Reshaping a minibinder against carbon monoxide dehydrogenase subunit G

A histidine on a loop marks this site on carbon monoxide dehydrogenase subunit G from Nakamurella, near a glycine-rich loop and a hydrophobic strand. A 93-residue minibinder was varied against it. All structures were computed, and every outcome reflects a prediction of interface quality rather than a measurement.

Target: MTVRVAAALDVAAPVEDVFAAMIDLPSQDRWILATSLFALEGDAEVPAVGSRIAALTGVGGIGVLDTMTVTVFEPPHRWETSHTGHTIKGIGIFTVDPMPNGSRVTWAEELDLPLGAIGRIGFKVVAPIVRWGLKTSLRRLATGVLDGSLPVGRQR

Starting binder: MKKKKYIVILVPKPKSLSKEEAAKLYEKFQKLELPYRKGVKELASKVDEIEDKYGAYISVFFVKDERLAKILKFFAKLFGGKDVEVKVLKLKD

Computed backbone of the complex, before any changes:
């Protein structure tokens, strides 16, 4: 069974800057709440289709290991990851679209819940918290792009 | 993060690991240091390799102490029931 949680935010920055900051794996723990990301194959700093990424997400003394594969990579507008074979199965979808005064960034997770009806009920309870976390992470991304604390790749 | 001394592993029953394969997995995890970036990357790669080899769906949790591991195991069995095996391993040093 697949469920969806998403957040979006308008950012007063070009799509290229927002996307560049988003895909810089070494800096992602500065904006994604409670998460550290690692490239699994080589030291490539820029993802491509087929790249494997590990995530360790944790609060309260508990960390969850998740492994994902980049399945879509269409800079500067879109990339997707598949959460394969670990705690959470599903698809992470990230988009950055042009807007008159900047960009709209969207982060959606389409998750496969292996626990059936119990998992569906549990997700309804935690979904607002997850959505808040996604939105807060996007706010931190936006702040870092605008104040220059995240790498945007051009004018270093 | 630092001071996580336990690993909780959830292994789905369909196409489950053999006893020998599960023992090898748990031994490798028991020997890994936590939570250095390099240690987590190595663990993630090993789990990814095993999942590919066995067609398995393995969930890995790092917890700081045994109490949290037992709580996590309790909730994992509550939500997963008979469809999941849960193992708790203590990390060395």
């Amino acid at each position: 069974m697949t469920v969806r949680v998403a957040a979006a935010l308008d950012v007063a920055a070009p799509v290229e800057d927002v996307f560049a900051a988003m895909i810089d794996l070494p800096s992602q723990d500065r904006w994604i709440l409670a998460t550290s990301l690692f490239a699994l194959e080589g030291d490539a700093e820029v993802p491509a289709v087929g790249s494997r990424i590990a995530a360790l997400t944790g609060v309260g003394g508990i960390g969850v290991l998740d492994t994902m594969t980049v399945t879509v990579f269409e800079p500067p507008h879109r990339w997707e990851t598949s959460h394969t074979g670990h705690t959470i199965k599903g698809i992470g979808i990230f988009t950055v679209d042009p807007m008159p005064n900047g960009s709209r960034v969207t982060w959606a997770e389409e998750l496969d819940l292996p626990l059936g009806a119990i998992g569906r009920i549990g997700f309804k309870v935690v979904a607002p918290i997850v959505r808040w976390g996604l939105k807060t992470s996007l706010r931190r991304l936006a702040t870092g792009v605008l104040d220059g604390s995240l790498p945007v790749g051009r004018q270093r | 993060m630092k001071k996580k001394k336990y690993i909780v592993i959830l292994v789905p029953k369909p196409k489950s690991l053999s006893k020998e394969e599960a023992a090898k997995l748990y031994e490798k995890f028991q020997k890994l240091e936590l939570p250095y970036r390099k240690g987590v990357k190595e663990l993630a790669s090993k789990v990814d390799e095993i999942e590919d080899k066995y067609g398995a769906y393995i969930s890995v949790f790092f917890v700081k102490d045994e109490r949290l591991a037992k709580i996590l195991k309790f909730f994992a069995k509550l939500f997963g029931g008979k469809d999941v095996e849960v193992k708790v391993l203590k990390l060395k040093d």

Initially, the binder's Val60, Phe62 and Lys64 made backbone hydrogen bonds with the target's Leu65, Gly63 and Gly61, respectively. From the binder's second helix, Val40 and Ala44 rested on target Phe38 and Leu65, while Asp48 and Asp52 formed salt bridges with target Arg52. Each trial applied swaps to the best binder so far, called the parent.

Trial 1. Glutamine in place of Val63, with isoleucine in place of Leu78, was computed to be unfavorable. Val63, on the second strand, had lain against target Ile62, while Leu78 had no steady target partner. The variant could not be placed confidently. A polar amide may have suited that hydrophobic neighbor poorly, though neither swap was tested alone.

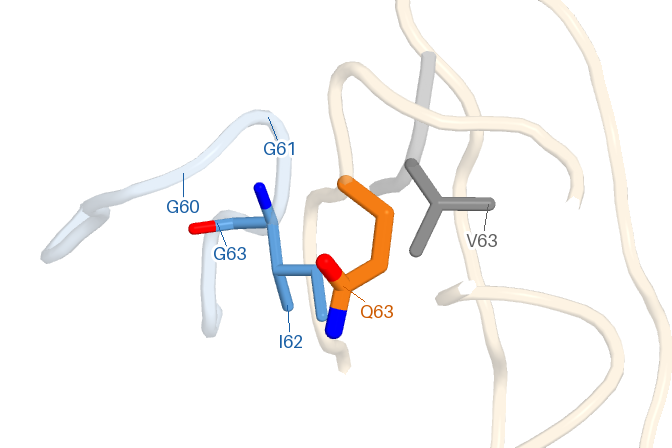
Glutamine in place of Val63, overlaid on the parent's pose near target Gly61 and Ile62, with the old side chain gray, the new one orange and target residues blue. The close-ups each come from a single predicted structure, whose polar contacts are dashed; a bond that most other predictions lack is treated as absent in the text.

Trial 2. Histidine in place of Tyr57 left the modelled interface about the same. This binder loop residue traded contact with target Gly85 and His86 for contact with target Lys89, suggesting that tyrosine's packing was replaceable. The parent was retained.

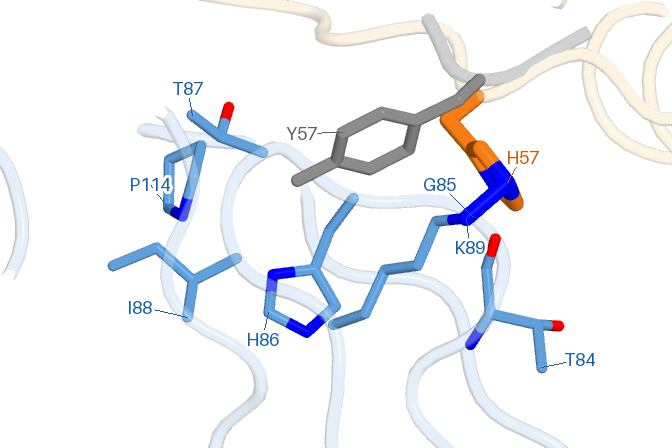
Histidine in place of Tyr57, near target Gly85, His86 and Lys89.

Trial 3. Glutamate in place of Tyr57 and tyrosine in place of Phe61 were together computed to be neutral, and were not kept. Glu57 still met target His86, though no longer Gly85. Tyr61 preserved an aromatic ring against target Val64, which plausibly made it an easy substitute.

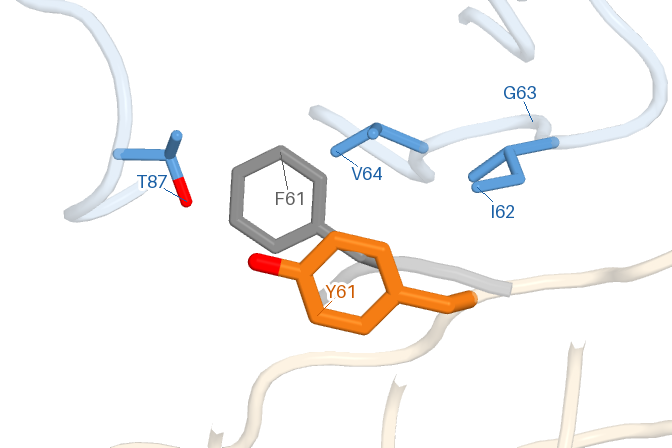
Tyrosine in place of Phe61, beside target Val64 and Thr87.

Trial 4. With phenylalanine in place of Tyr57, tyrosine in place of Ile58 and phenylalanine in place of Leu68, the modelled interface deteriorated. Ile58 had grazed target His86, and Leu68, on the third helix, had sat against target Gly61 and Ile62. Larger rings might have crowded either spot, but no reliable pose emerged to show it.

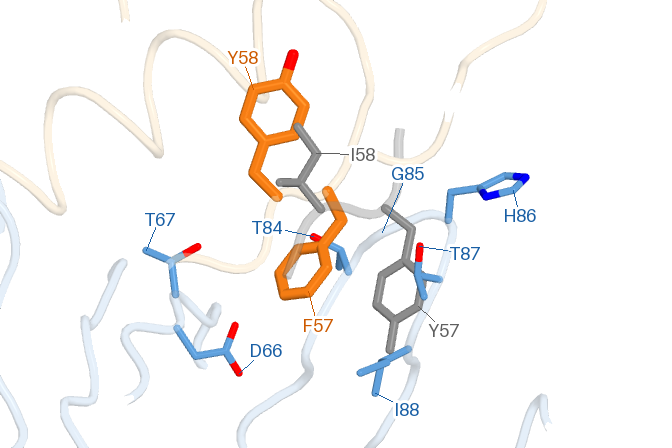
Phenylalanine in place of Tyr57 and tyrosine in place of Ile58, near target Gly85 and His86.

Trial 5. Aspartate in place of Val47 was computed to be unfavorable, leaving the binder's placement uncertain. Val47 had no consistent target contact, so lost contacts did not explain this. A charged residue with low helix propensity may have unsettled the second helix.

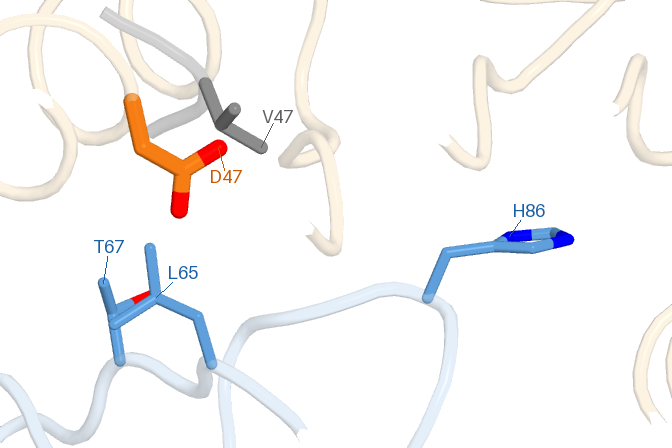
Aspartate in place of Val47, with target Leu65, Thr67 and His86.

Trial 6. Tryptophan in place of Arg37, threonine in place of Ala44 and methionine in place of Val60 made the modelled interface deteriorate. Arg37 had lacked a steady target partner, but Ala44 and Val60 had both pressed against target Leu65. Extra bulk around that leucine was one possible reason the variant found no convincing pose.

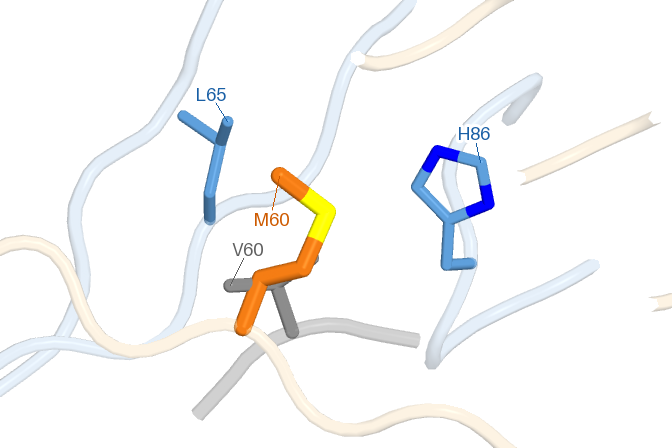
Methionine in place of Val60, near target Leu65 and His86.

Trial 7. Tyrosine in place of Ser45, lysine in place of Ser59 and arginine in place of Leu78 were computed to be unfavorable. Ser45 had brushed target Leu40, and Ser59 target His86 and Thr87. Large replacements may not have fitted there, but without a dependable pose the cause stayed open.

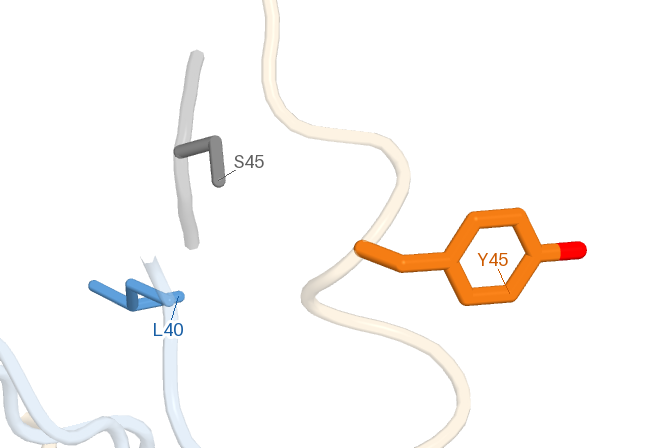
Tyrosine in place of Ser45, overlaid on the parent's pose beside target Leu40.

Trial 8. With aspartate in place of Leu43 and leucine in place of Phe62, the modelled interface deteriorated and the docking became uncertain. Leu43 had lightly touched target Leu65, and Phe62 had leaned on target Leu56. Adding a charge or removing a ring could each have disturbed this hydrophobic patch.

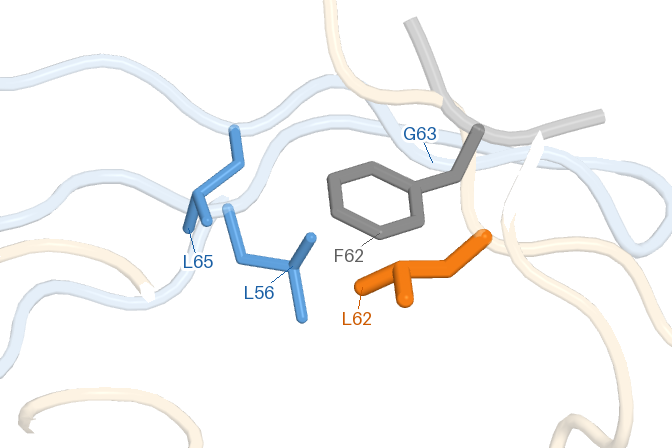
Leucine in place of Phe62, near target Leu56, Gly63 and Leu65.

Trial 9. Threonine in place of Ser45 made little difference to the modelled interface. Where serine had only skimmed target Leu40, threonine settled against target Glu41 and hydrogen-bonded to its backbone. The new bond brought no clear gain, and the starting design remained the parent.

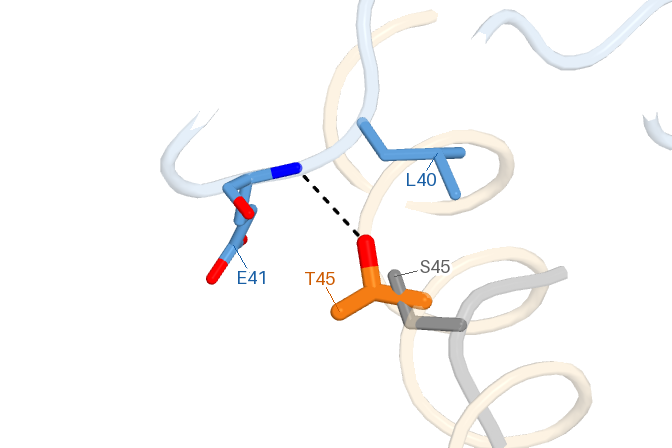
Threonine in place of Ser45, beside target Leu40 and Glu41.

Trial 10. Leucine in place of Lys41, with methionine in place of Ala44, was computed to be unfavorable and gave no trustworthy pose. Lys41 had just reached target Ala39 and Leu40, while Ala44 had nestled against target Leu65. As in trial 6, position 44 may have lacked room, although it was never changed alone.

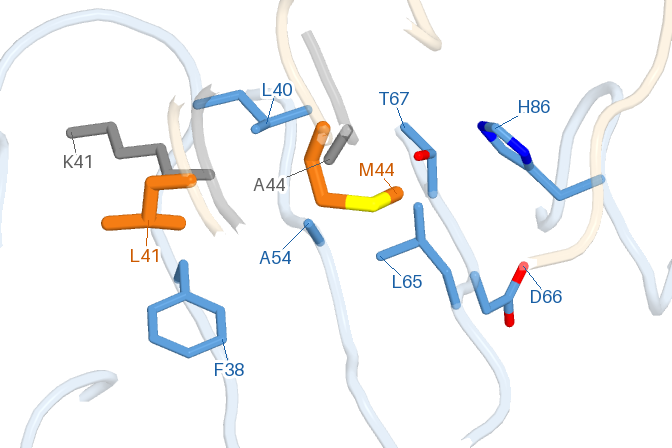
Leucine in place of Lys41 and methionine in place of Ala44, overlaid on the parent's pose near target Phe38, Leu40 and Leu65.

Trial 11. With tyrosine in place of Lys4, arginine in place of Lys41 and glutamate in place of Lys64, the modelled interface improved, giving a new parent. Lys4 had touched target Gly61 and Ile62, whereas the tyrosine lay across target Leu56, Ile62 and Gly63. Arg41 hydrogen-bonded to the backbone of target Ala39 and formed a salt bridge with target Glu45. Glu64 kept the backbone bond to target Gly61. Aromatic packing and arginine's polar reach may together have outweighed the losses, which included binder Asp52's salt bridge to target Arg52.

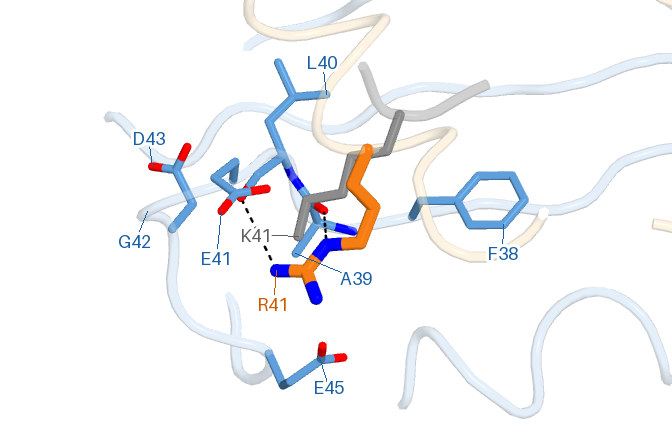
Arginine in place of Lys41, near target Phe38, Ala39 and Glu45.

Trial 12. Threonine in place of Ser45 and lysine in place of Tyr57 were computed to be favorable, and both were carried forward. The contacts offered little explanation. In this parent Ser45 already bonded to the backbone of target Glu41, as Thr45 then did, and Lys57, like the tyrosine, only grazed the target's His86 loop.

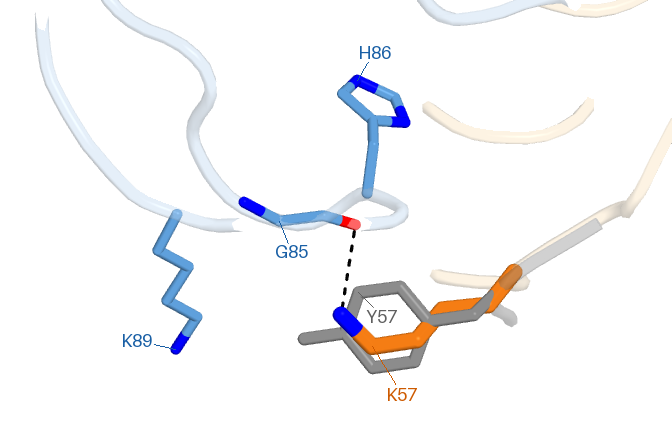
Lysine in place of Tyr57, near target Gly85, His86 and Lys89.

Trial 13. Histidine in place of Lys3 and glutamine in place of Glu42 left the modelled interface essentially level, so neither was adopted. Gln42 removed a negative charge close to target Glu41, and binder Arg37 gained contacts with target Pro26, Leu37 and Phe38. Position 3 lost its faint contact with target Gly60. Relieving an apparent repulsion brought no net benefit in this pairing.

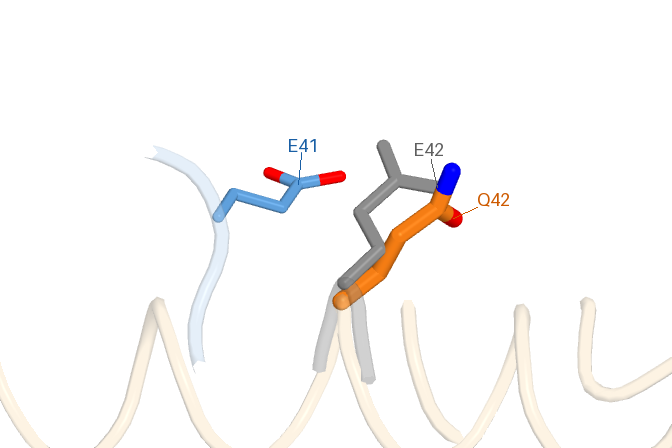
Glutamine in place of Glu42, beside target Glu41.

Trial 14. Glutamine in place of Glu51, with alanine in place of Val63, improved the modelled interface, and both joined the parent. Glu51 had scarcely reached target His86, but Gln51 hydrogen-bonded to target Thr67. Binder Ile58 gained a backbone bond with target His86, and binder Lys57 and Ser59 settled against that loop. Position 63 still only brushed target Gly61. The neutral amide may have helped the loops meet, though its effect was not isolated.

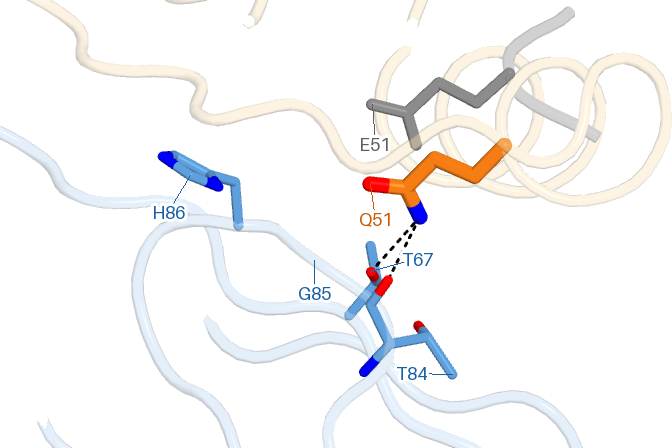
Glutamine in place of Glu51, near target Thr67 and His86.

Trial 15. Leucine in place of Phe29 was computed to be favorable and was kept. Neither side chain, on the first helix, made steady contact with the target, yet binder Leu10 now rested against target His86. The benefit was presumably indirect, perhaps through repacking within the binder.

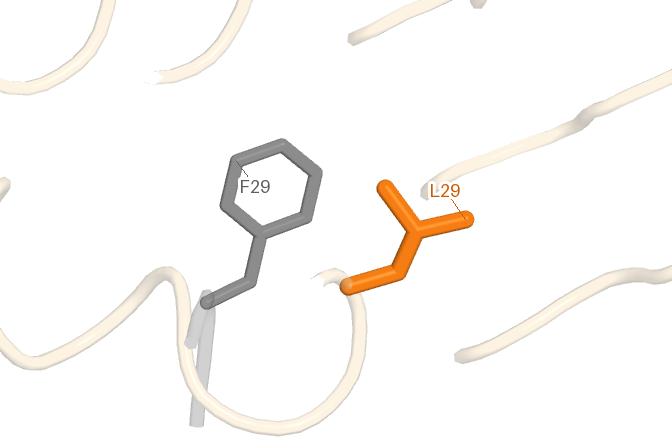
Leucine in place of Phe29, with the old binder overlaid on the new pose and no target residue near enough to draw.

Trial 16. Tyrosine in place of Leu10 and proline in place of Leu68 were computed to be roughly neutral, and the parent stood. Tyr10 maintained the first strand's contact with target His86, while Pro68 held on to target Ile62 but lost Gly61. Enough packing apparently survived, despite proline's tendency to disrupt helices.

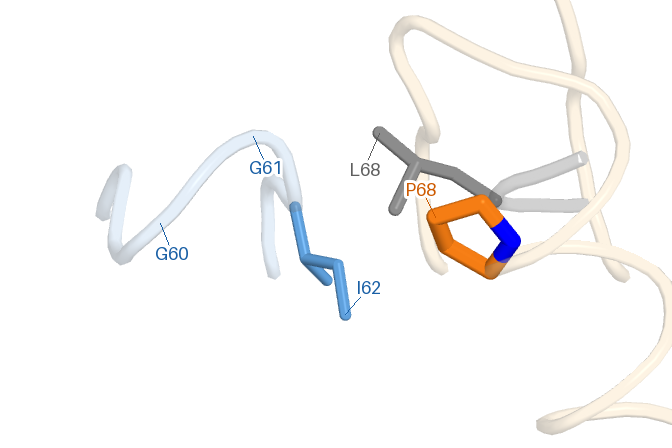
Proline in place of Leu68, near target Gly60, Gly61 and Ile62.

The best design came from trial 15, with a confidently predicted interface that was computed to be far better than the starting one. It carried Tyr4, Leu29, Arg41, Thr45, Gln51, Lys57, Ala63 and Glu64.

Final binder: MKKYKYIVILVPKPKSLSKEEAAKLYEKLQKLELPYRKGVRELATKVDEIQDKYGAKISVFFAEDERLAKILKFFAKLFGGKDVEVKVLKLKD

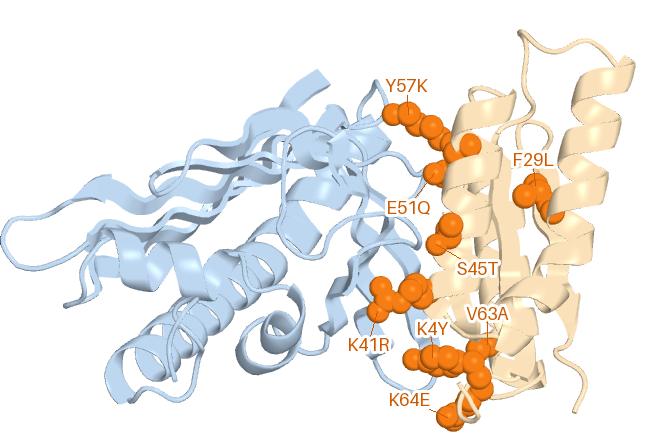
The whole final complex, with the target pale blue, the binder pale orange and side chains that differ from the start as orange spheres.

For this target, the predictions favored backbone pairing from binder positions 60, 62 and 64 to target Leu65, Gly63 and Gly61, extended by position 58 to target His86. Hydrophobic side chains surrounded that seam. Aromatic rings at binder positions 4, 61 and 62 covered target Leu56, Ile62 and Val64, while the compact Val40, Ala44 and Val60 met target Phe38 and Leu65.

Along the second helix, the favored design offered polar partners: Arg41 and Thr45 for the backbone of target Ala39 and Glu41, Asp48 for target Arg52, and Gln51 for target Thr67. Away from the interface, leucine was preferred to phenylalanine at binder position 29, and loop position 57 accepted varied chemistry.

The predictions argued against aspartate at binder position 47. More tentatively, because those swaps came in combinations, they discouraged extra bulk at 44 or 60, charge at 43, glutamine at 63 and loss of the ring at 62.